The target is a thioredoxin domain-containing protein from Flavobacteriia.

Target sequence: MFNRIALLILMSMGWMLPAQAQTYVTDATMDETVMQENDRMVVLFFTATWCGPCQYMKPIINSIKDEVDVDIYYLDTDNNTADDILHVTSIPTYYFIKNGRKLGQTTGTLKRARLIQLIQRHDAMTVTGDLLPYRGKPSKFSIKEGHSKELSYDSIDKVWYDAAQLNATAWNYTSESSHLQDVQAALVMINRSIELEETVSALETKAFLLLRLNRKKEAKLVIDQGLKLARKRNEFTGILEGLLERL

Starting minibinder sequence: MTKEEMIERILEYIPQVEDGRTKRYFQESLPEYAGEEDPAKSYRLLAVLLAHTKEYVEWERAARQ

A model of the two together, with the target as the first chain:
Amino acid sequence: MFNRIALLILMSMGWMLPAQAQTYVTDATMDETVMQENDRMVVLFFTATWCGPCQYMKPIINSIKDEVDVDIYYLDTDNNTADDILHVTSIPTYYFIKNGRKLGQTTGTLKRARLIQLIQRHDAMTVTGDLLPYRGKPSKFSIKEGHSKELSYDSIDKVWYDAAQLNATAWNYTSESSHLQDVQAALVMINRSIELEETVSALETKAFLLLRLNRKKEAKLVIDQGLKLARKRNEFTGILEGLLERL
Amino acid sequence: MTKEEMIERILEYIPQVEDGRTKRYFQESLPEYAGEEDPAKSYRLLAVLLAHTKEYVEWERAARQ
């Protein structure tokens, strides 16, 4: 008796869960929406106003949101950097994300039934793999603070999405005179910078910090990574070659 | 070329570097390489540094044109 009454009530009232309107997220809101570790799958739909195929998909996505038990968010690639950070190269693209990890992706237009099938398939997957590089604000337990004011948790948090500033700050602590606690905090910052944007400059900074910490094997791997990138992009290789000569 | 001649040439290139981060790297590397206890290693490191300071200055000029 109660299960039929409860089922009807849930179907008629359940009902009162917020309709997933086309909810746009931004670089600033990704943490509290897309990257939540709450065992709910997110579909992140990368779009732009000029993208005809994207506009075709929006009514289809809207039509299914009450049929699937997942959160659906839109990111406008013209007004945000999350697409660059997450390595999206074409639109429309769909990321299937749970607990901050990418379960899969697809690109292009999709039939309604196919979209539902993909959502259900990914939602049933075991969550594995690395955290996406767009992880939210650092936990105070994951940050080793430095002595310097700019290496405090609050200061690192303020620049957590600024790859250039993370690298510039970390670079200041590559000197032989730097306190080792500051070198460790700078290593956290440069790792975040590389997560946001892999650059030869950031890999140089990381290599210096690792050498300051006497982590020569890891430094060699980073130097090799940086040399490969610099050659691919026709950038100056001499700093990394110089570090390799010092090993 | 002598170590002293290499050092003089490196010191002529360093002021021509525009990028502050790279200039600091060259400025800090020079005394460390010149002060290396093994004379053969010191010479080799200075030769590498001379080549790289020259190459960077040329690369930076080309990039500005």

All structures and binding outcomes here are computational predictions, and none has been measured.

Q: What happens when the binder's third helix takes the change Y to K at position 56?

A: The variant ranks far higher and becomes the running best. Both side chains lie against target F236, so that contact alone does not explain the gain. Binder F26 now reaches F236 too, and binder W59 meets target N234, suggesting that the slimmer lysine lets its neighbours settle against this loop.

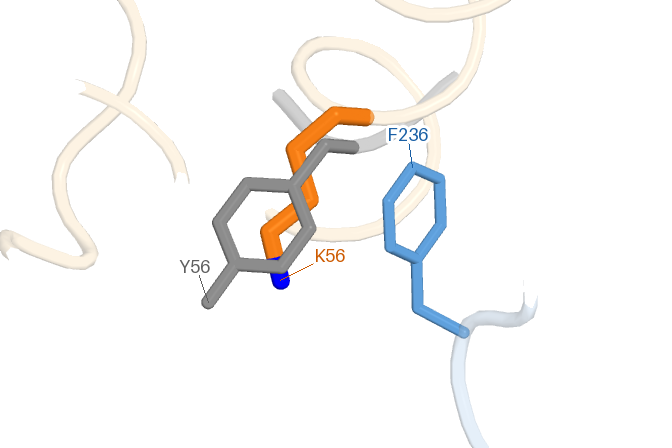
Y to K at position 56 beside target F236, with the old side chain gray, the new one orange and target residues blue. In every panel, a dashed line is a polar contact in that particular model; the description keeps to bonds found in a majority of the models.

Q: One turn along that helix, what about W to N at position 59?

A: This is predicted to weaken binding, so W59 stays. Its broad ring covers target N234, E235 and F236, whereas the small, polar asparagine only grazes F236. The loop probably needs a large surface resting on it.

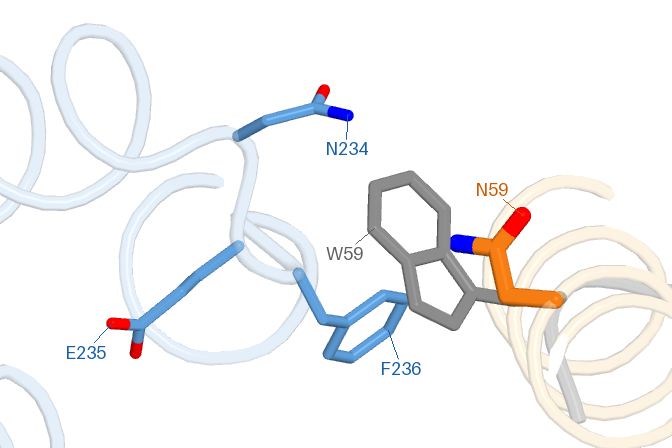
W to N at position 59, with target N234, E235 and F236.

Q: In the binder's second helix, how does R to K at position 21 fare?

A: It ranks far lower and is dropped. Arginine rests on target W171 and S201, forms a salt bridge with E204, and hydrogen bonds to T205 and the S201 backbone. Lysine touches W171 and bonds to S201 but loses E204 and T205. Positive charge seems insufficient without arginine's reach and its branched, hydrogen-bonding tip.

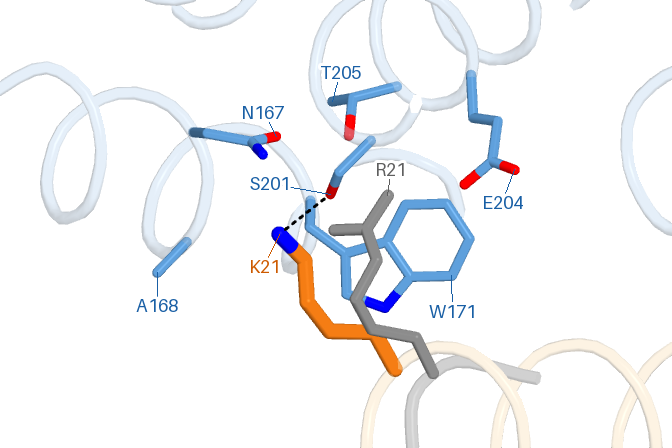
R to K at position 21, with target residues including W171, S201, E204 and T205.

Q: What follows from pairing R to K at position 24 with F to Y at position 26?

A: The pair is predicted to be highly damaging, and neither change is kept. Binder R24 lies on target W171 and hydrogen bonds to its backbone and to T174, while lysine makes no lasting contact. Binder F26 sits against target F236, while tyrosine only brushes F236 and I239. Either loss could matter, and this variant cannot separate them.

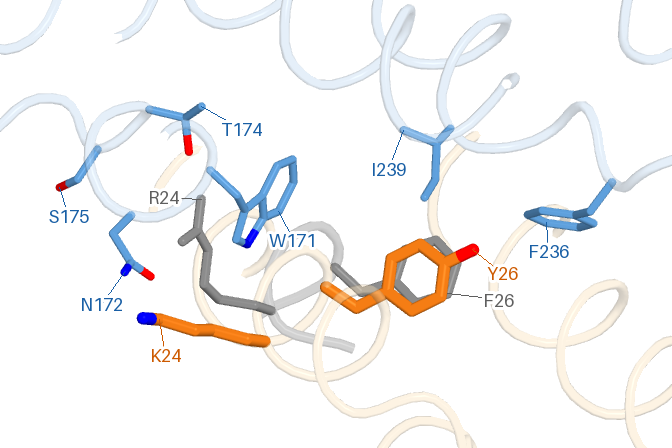
R to K at position 24 and F to Y at position 26, with target residues including W171, T174, F236 and I239.

Q: Back on the third helix, what does R to Y at position 44 do?

A: It is predicted to impair binding severely, so R44 remains. The salt bridge to target E245 gives way to a neutral hydrogen bond and packing, and binder L45 and V48 lose their hold on E245. The acidic side chain appears to prefer a positive partner.

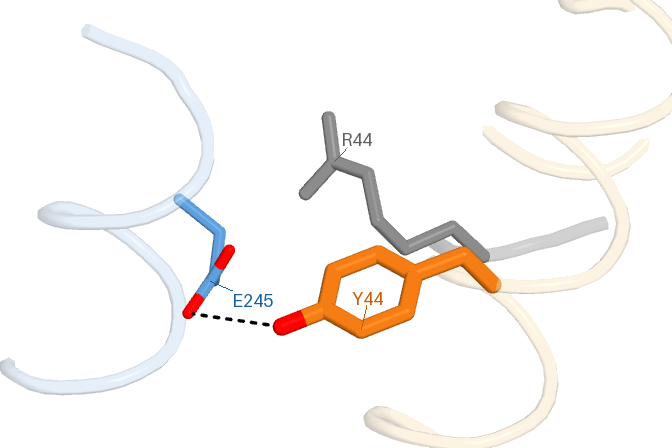
R to Y at position 44, with target E245.

Q: And Y to H at position 33, in the second helix?

A: This change is predicted to be advantageous and joins K56 in the running best. Both rings lean on target R246. The smaller one may fit more comfortably, but the contacts show no clear cause.

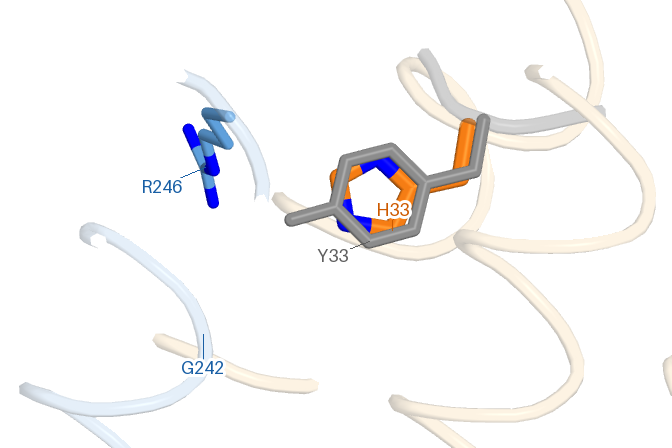
Y to H at position 33, with target G242 and R246.

Q: How does the design respond to E to D at position 28?

A: The change is predicted to be tolerated, ranking about level, and the running best keeps E28. Neither acid makes a steady contact with the target, which probably explains why shortening it matters so little.

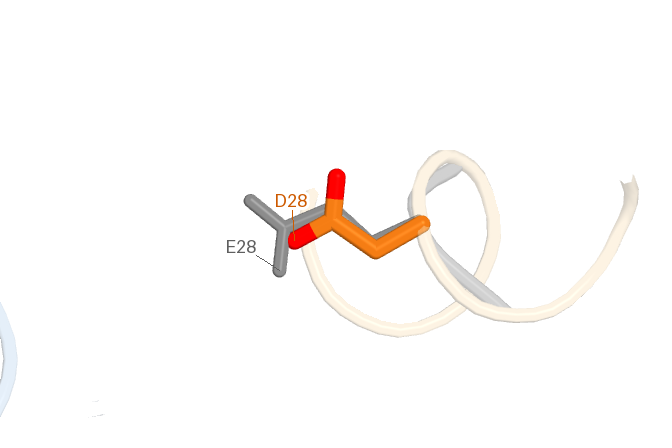
E to D at position 28, with no target residue near enough to draw.

Q: What about H to W at position 33 together with E to V at position 55?

A: The variant ranks lower and is set aside. Tryptophan meets target G242 instead of R246, and binder S29 loses its hydrogen bond to R246. Valine keeps the contact with target F236 while removing a negative charge near target E241. Disturbing the contacts around R246 may outweigh that relief, though neither change is isolated.

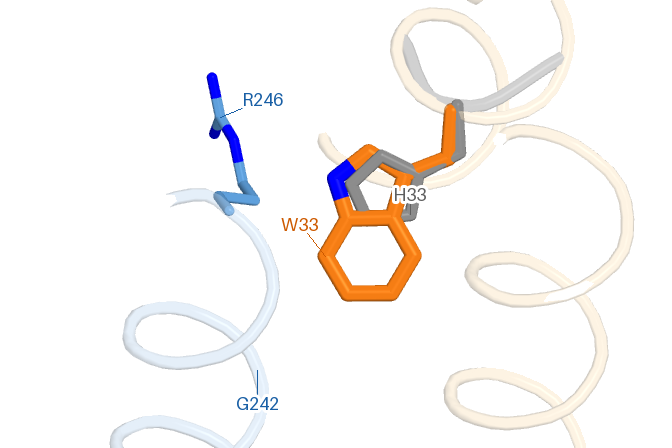
H to W at position 33, with target G242 and R246.

Q: Where does K to M at position 56 leave the design?

A: Predicted binding weakens, so lysine stays. Methionine is similarly slender and also rests on target F236, but it is uncharged. Lysine's charged tip may contribute, although no salt bridge appears to account for that.

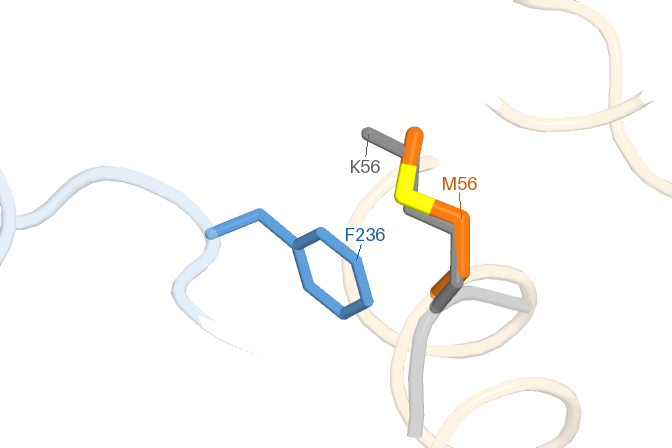
K to M at position 56, with target F236.

Q: What about K to R at position 56?

A: It also ranks lower and is not kept. Arginine preserves both the charge and the contact with target F236, yet binder W59 loses target N234 and E235. Charge alone cannot explain the preference for lysine, and a bulkier tip may disturb the neighbouring tryptophan.

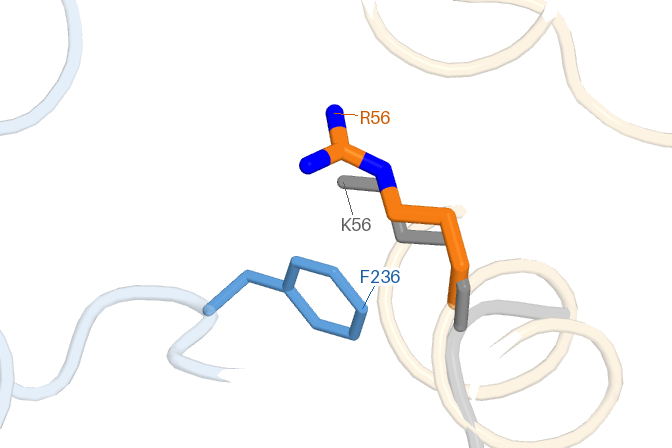
K to R at position 56, with target F236.

Q: With H33 now in place, what comes of R to Y at position 44?

A: Again it ranks far lower and is discarded. Here arginine holds target E245 through both a salt bridge and a hydrogen bond to the backbone. Tyrosine still bonds to E245 but offers no charge, and binder L45 and V48 again lose contact with it.

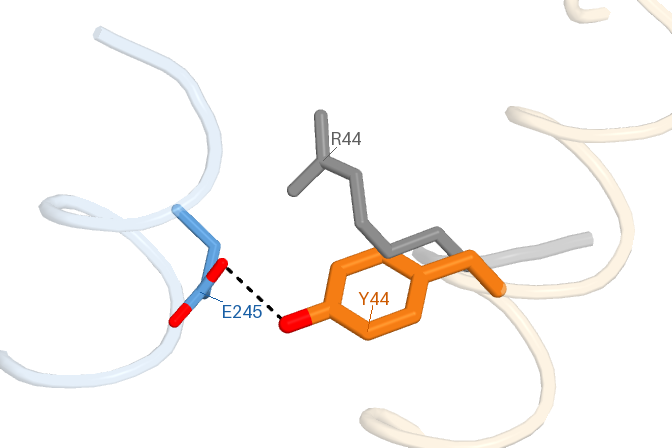
R to Y at position 44, with target E245.

Q: What happens when T to V at position 22 accompanies E to D at position 28?

A: The pair is predicted to strengthen binding, and both changes enter the running best. Since D28 alone made little difference and still has no steady target contact, valine is the likelier cause. Threonine sits against target I239, while valine only skims I239 and F236.

Replacing a hydroxyl with a methyl may suit these hydrophobic surroundings, but the benefit could be indirect. Binder Y25 gains contact with target W171 and a hydrogen bond to R246, and binder E32 now lies against target E176.

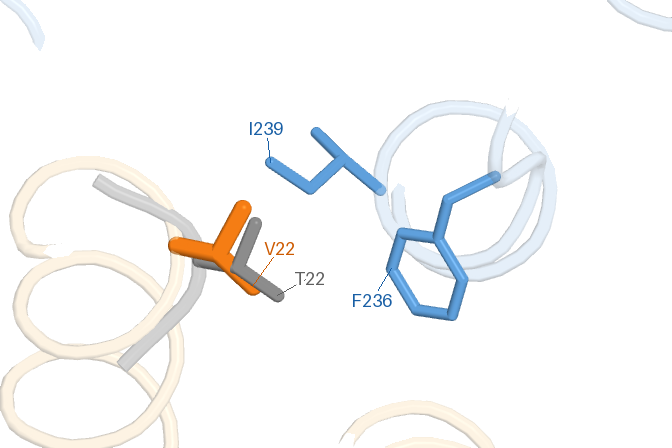
T to V at position 22, with target F236 and I239.

Q: Still in the second helix, what of Y to D at position 25 with E to R at position 32?

A: The variant ranks far lower and is dropped. No reliable bound arrangement is predicted, so its contacts are unknown. In the running best, Y25 spans target W171, F208 and I239 and bonds to R246, while E32 forms salt bridges with target R212 and R246. Putting an acid on a hydrophobic patch and a positive charge beside arginines could each be costly.

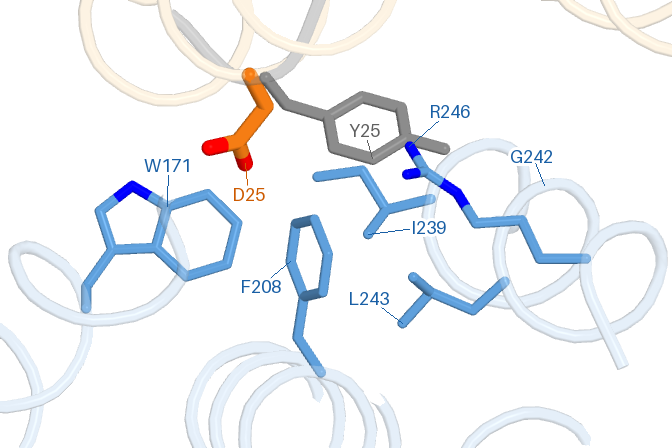
Y to D at position 25, with the variant laid onto the earlier design's pose beside target residues including W171, F208, I239 and R246.

Q: How does R to Y at position 21 compare with the running best?

A: It is predicted to impair binding greatly, again without a dependable pose, so R21 stays. Tyrosine cannot form the salt bridge to target E204 and is unlikely to reproduce the hydrogen bonds to S201 and T205. As with lysine, the result points to a need for arginine's combined shape and charge.

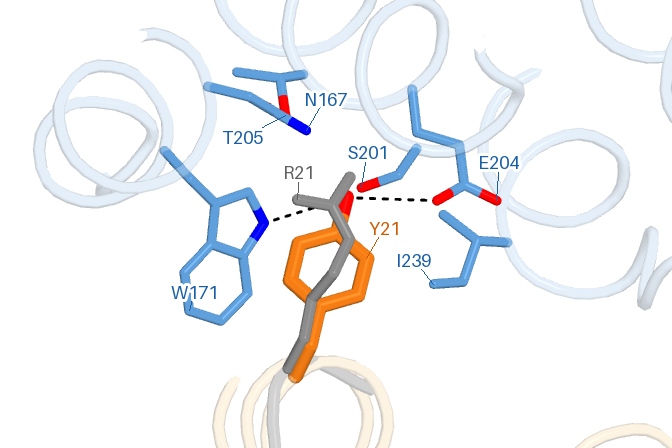
R to Y at position 21, with target residues including W171, S201, E204 and T205.

Q: In the current design, what is the effect of K to Y at position 56?

A: Restoring the starting residue ranks far lower, and K56 is retained. Tyrosine still touches target F236, but binder Y25 loses its bond to target R246 and binder E32 stops packing against target E176. The ring may subtly shift how the whole binder sits.

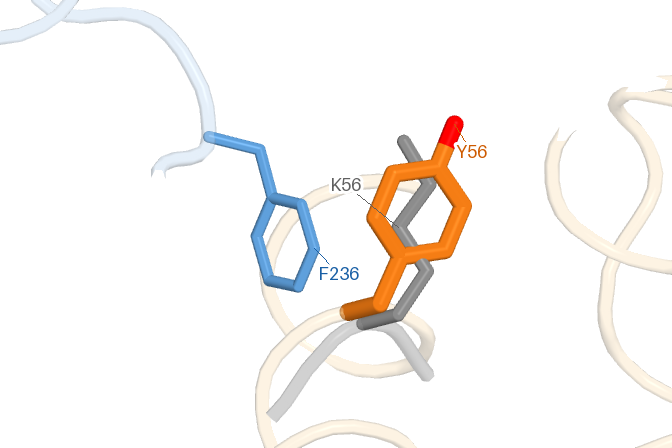
K to Y at position 56, with target F236.

Q: What does L to F at position 45, in the third helix, bring?

A: It is predicted to be very damaging, so leucine remains. Both residues contact target E245 and R246, but with phenylalanine, binder Y25 and S29 lose their hydrogen bonds to R246. The larger, rigid ring probably crowds that arginine.

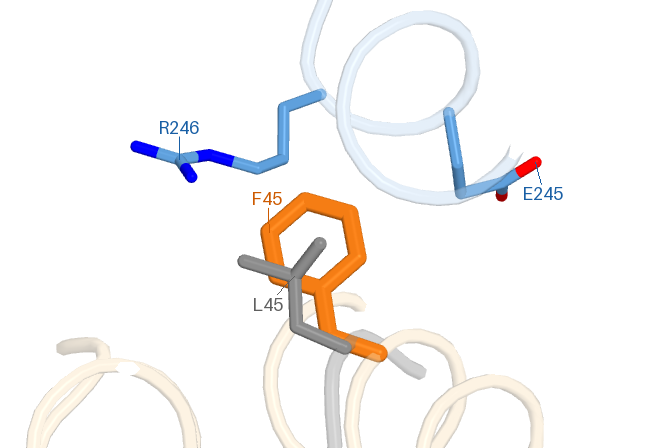
L to F at position 45, with target E245 and R246.

Q: On its own, what does F to Y at position 26 do?

A: Predicted binding weakens sharply, and F26 stays. The ring trades target F236 for I239, while binder E32 loses its salt bridge to target R212. The added hydroxyl seems to fit poorly here. This change could explain the earlier result for the pair at positions 24 and 26, leaving the cost of K24 unresolved.

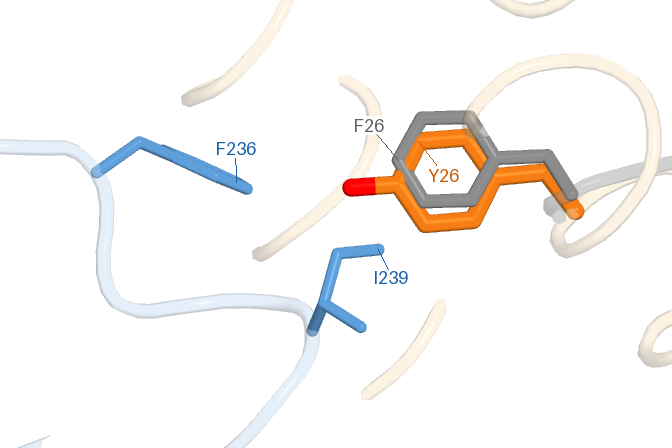
F to Y at position 26, with target F236 and I239.

The best design overall carries V22, D28, H33 and K56. It ranks far higher than the start, and its interface is predicted with confidence.

Final sequence: MTKEEMIERILEYIPQVEDGRVKRYFQDSLPEHAGEEDPAKSYRLLAVLLAHTKEKVEWERAARQ

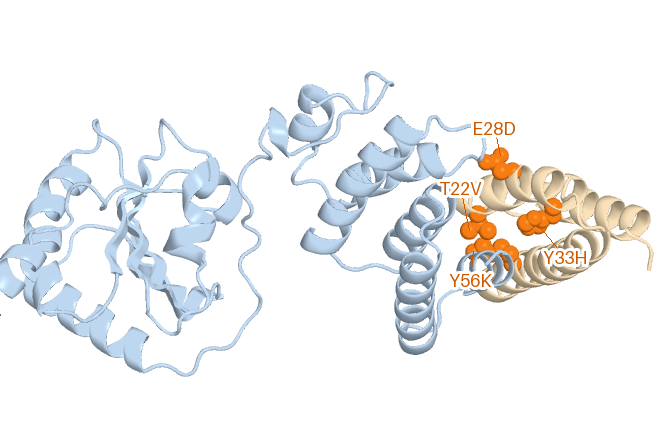
The final complex, with the target pale blue, the binder pale orange and side chains that differ from the start as orange spheres.

The predictions favor a binder that pairs this target's acids with arginines: binder R21 for target E204 and its polar neighbours, and binder R44 for target E245. Binder R24 also holds target W171 and T174, though it is never changed alone.

On the hydrophobic surface, they favor binder Y25 across target W171, F208 and I239, with V22 nearby, and binder F26, K56 and W59 around target F236. Around target R246, they favor modestly sized binder H33 and L45, a hydrogen bond from S29, and acidic E32, which also reaches target R212. The evidence for binder positions 25 and 32 comes from a paired change, and position 28 accepts either acid.

The predictions argue against replacing binder R21 or R44, adding a hydroxyl at 26, enlarging 45, shrinking 59, or putting tyrosine, methionine or arginine at 56. A substitution can keep its own contact and still rank lower, often while its neighbours lose theirs.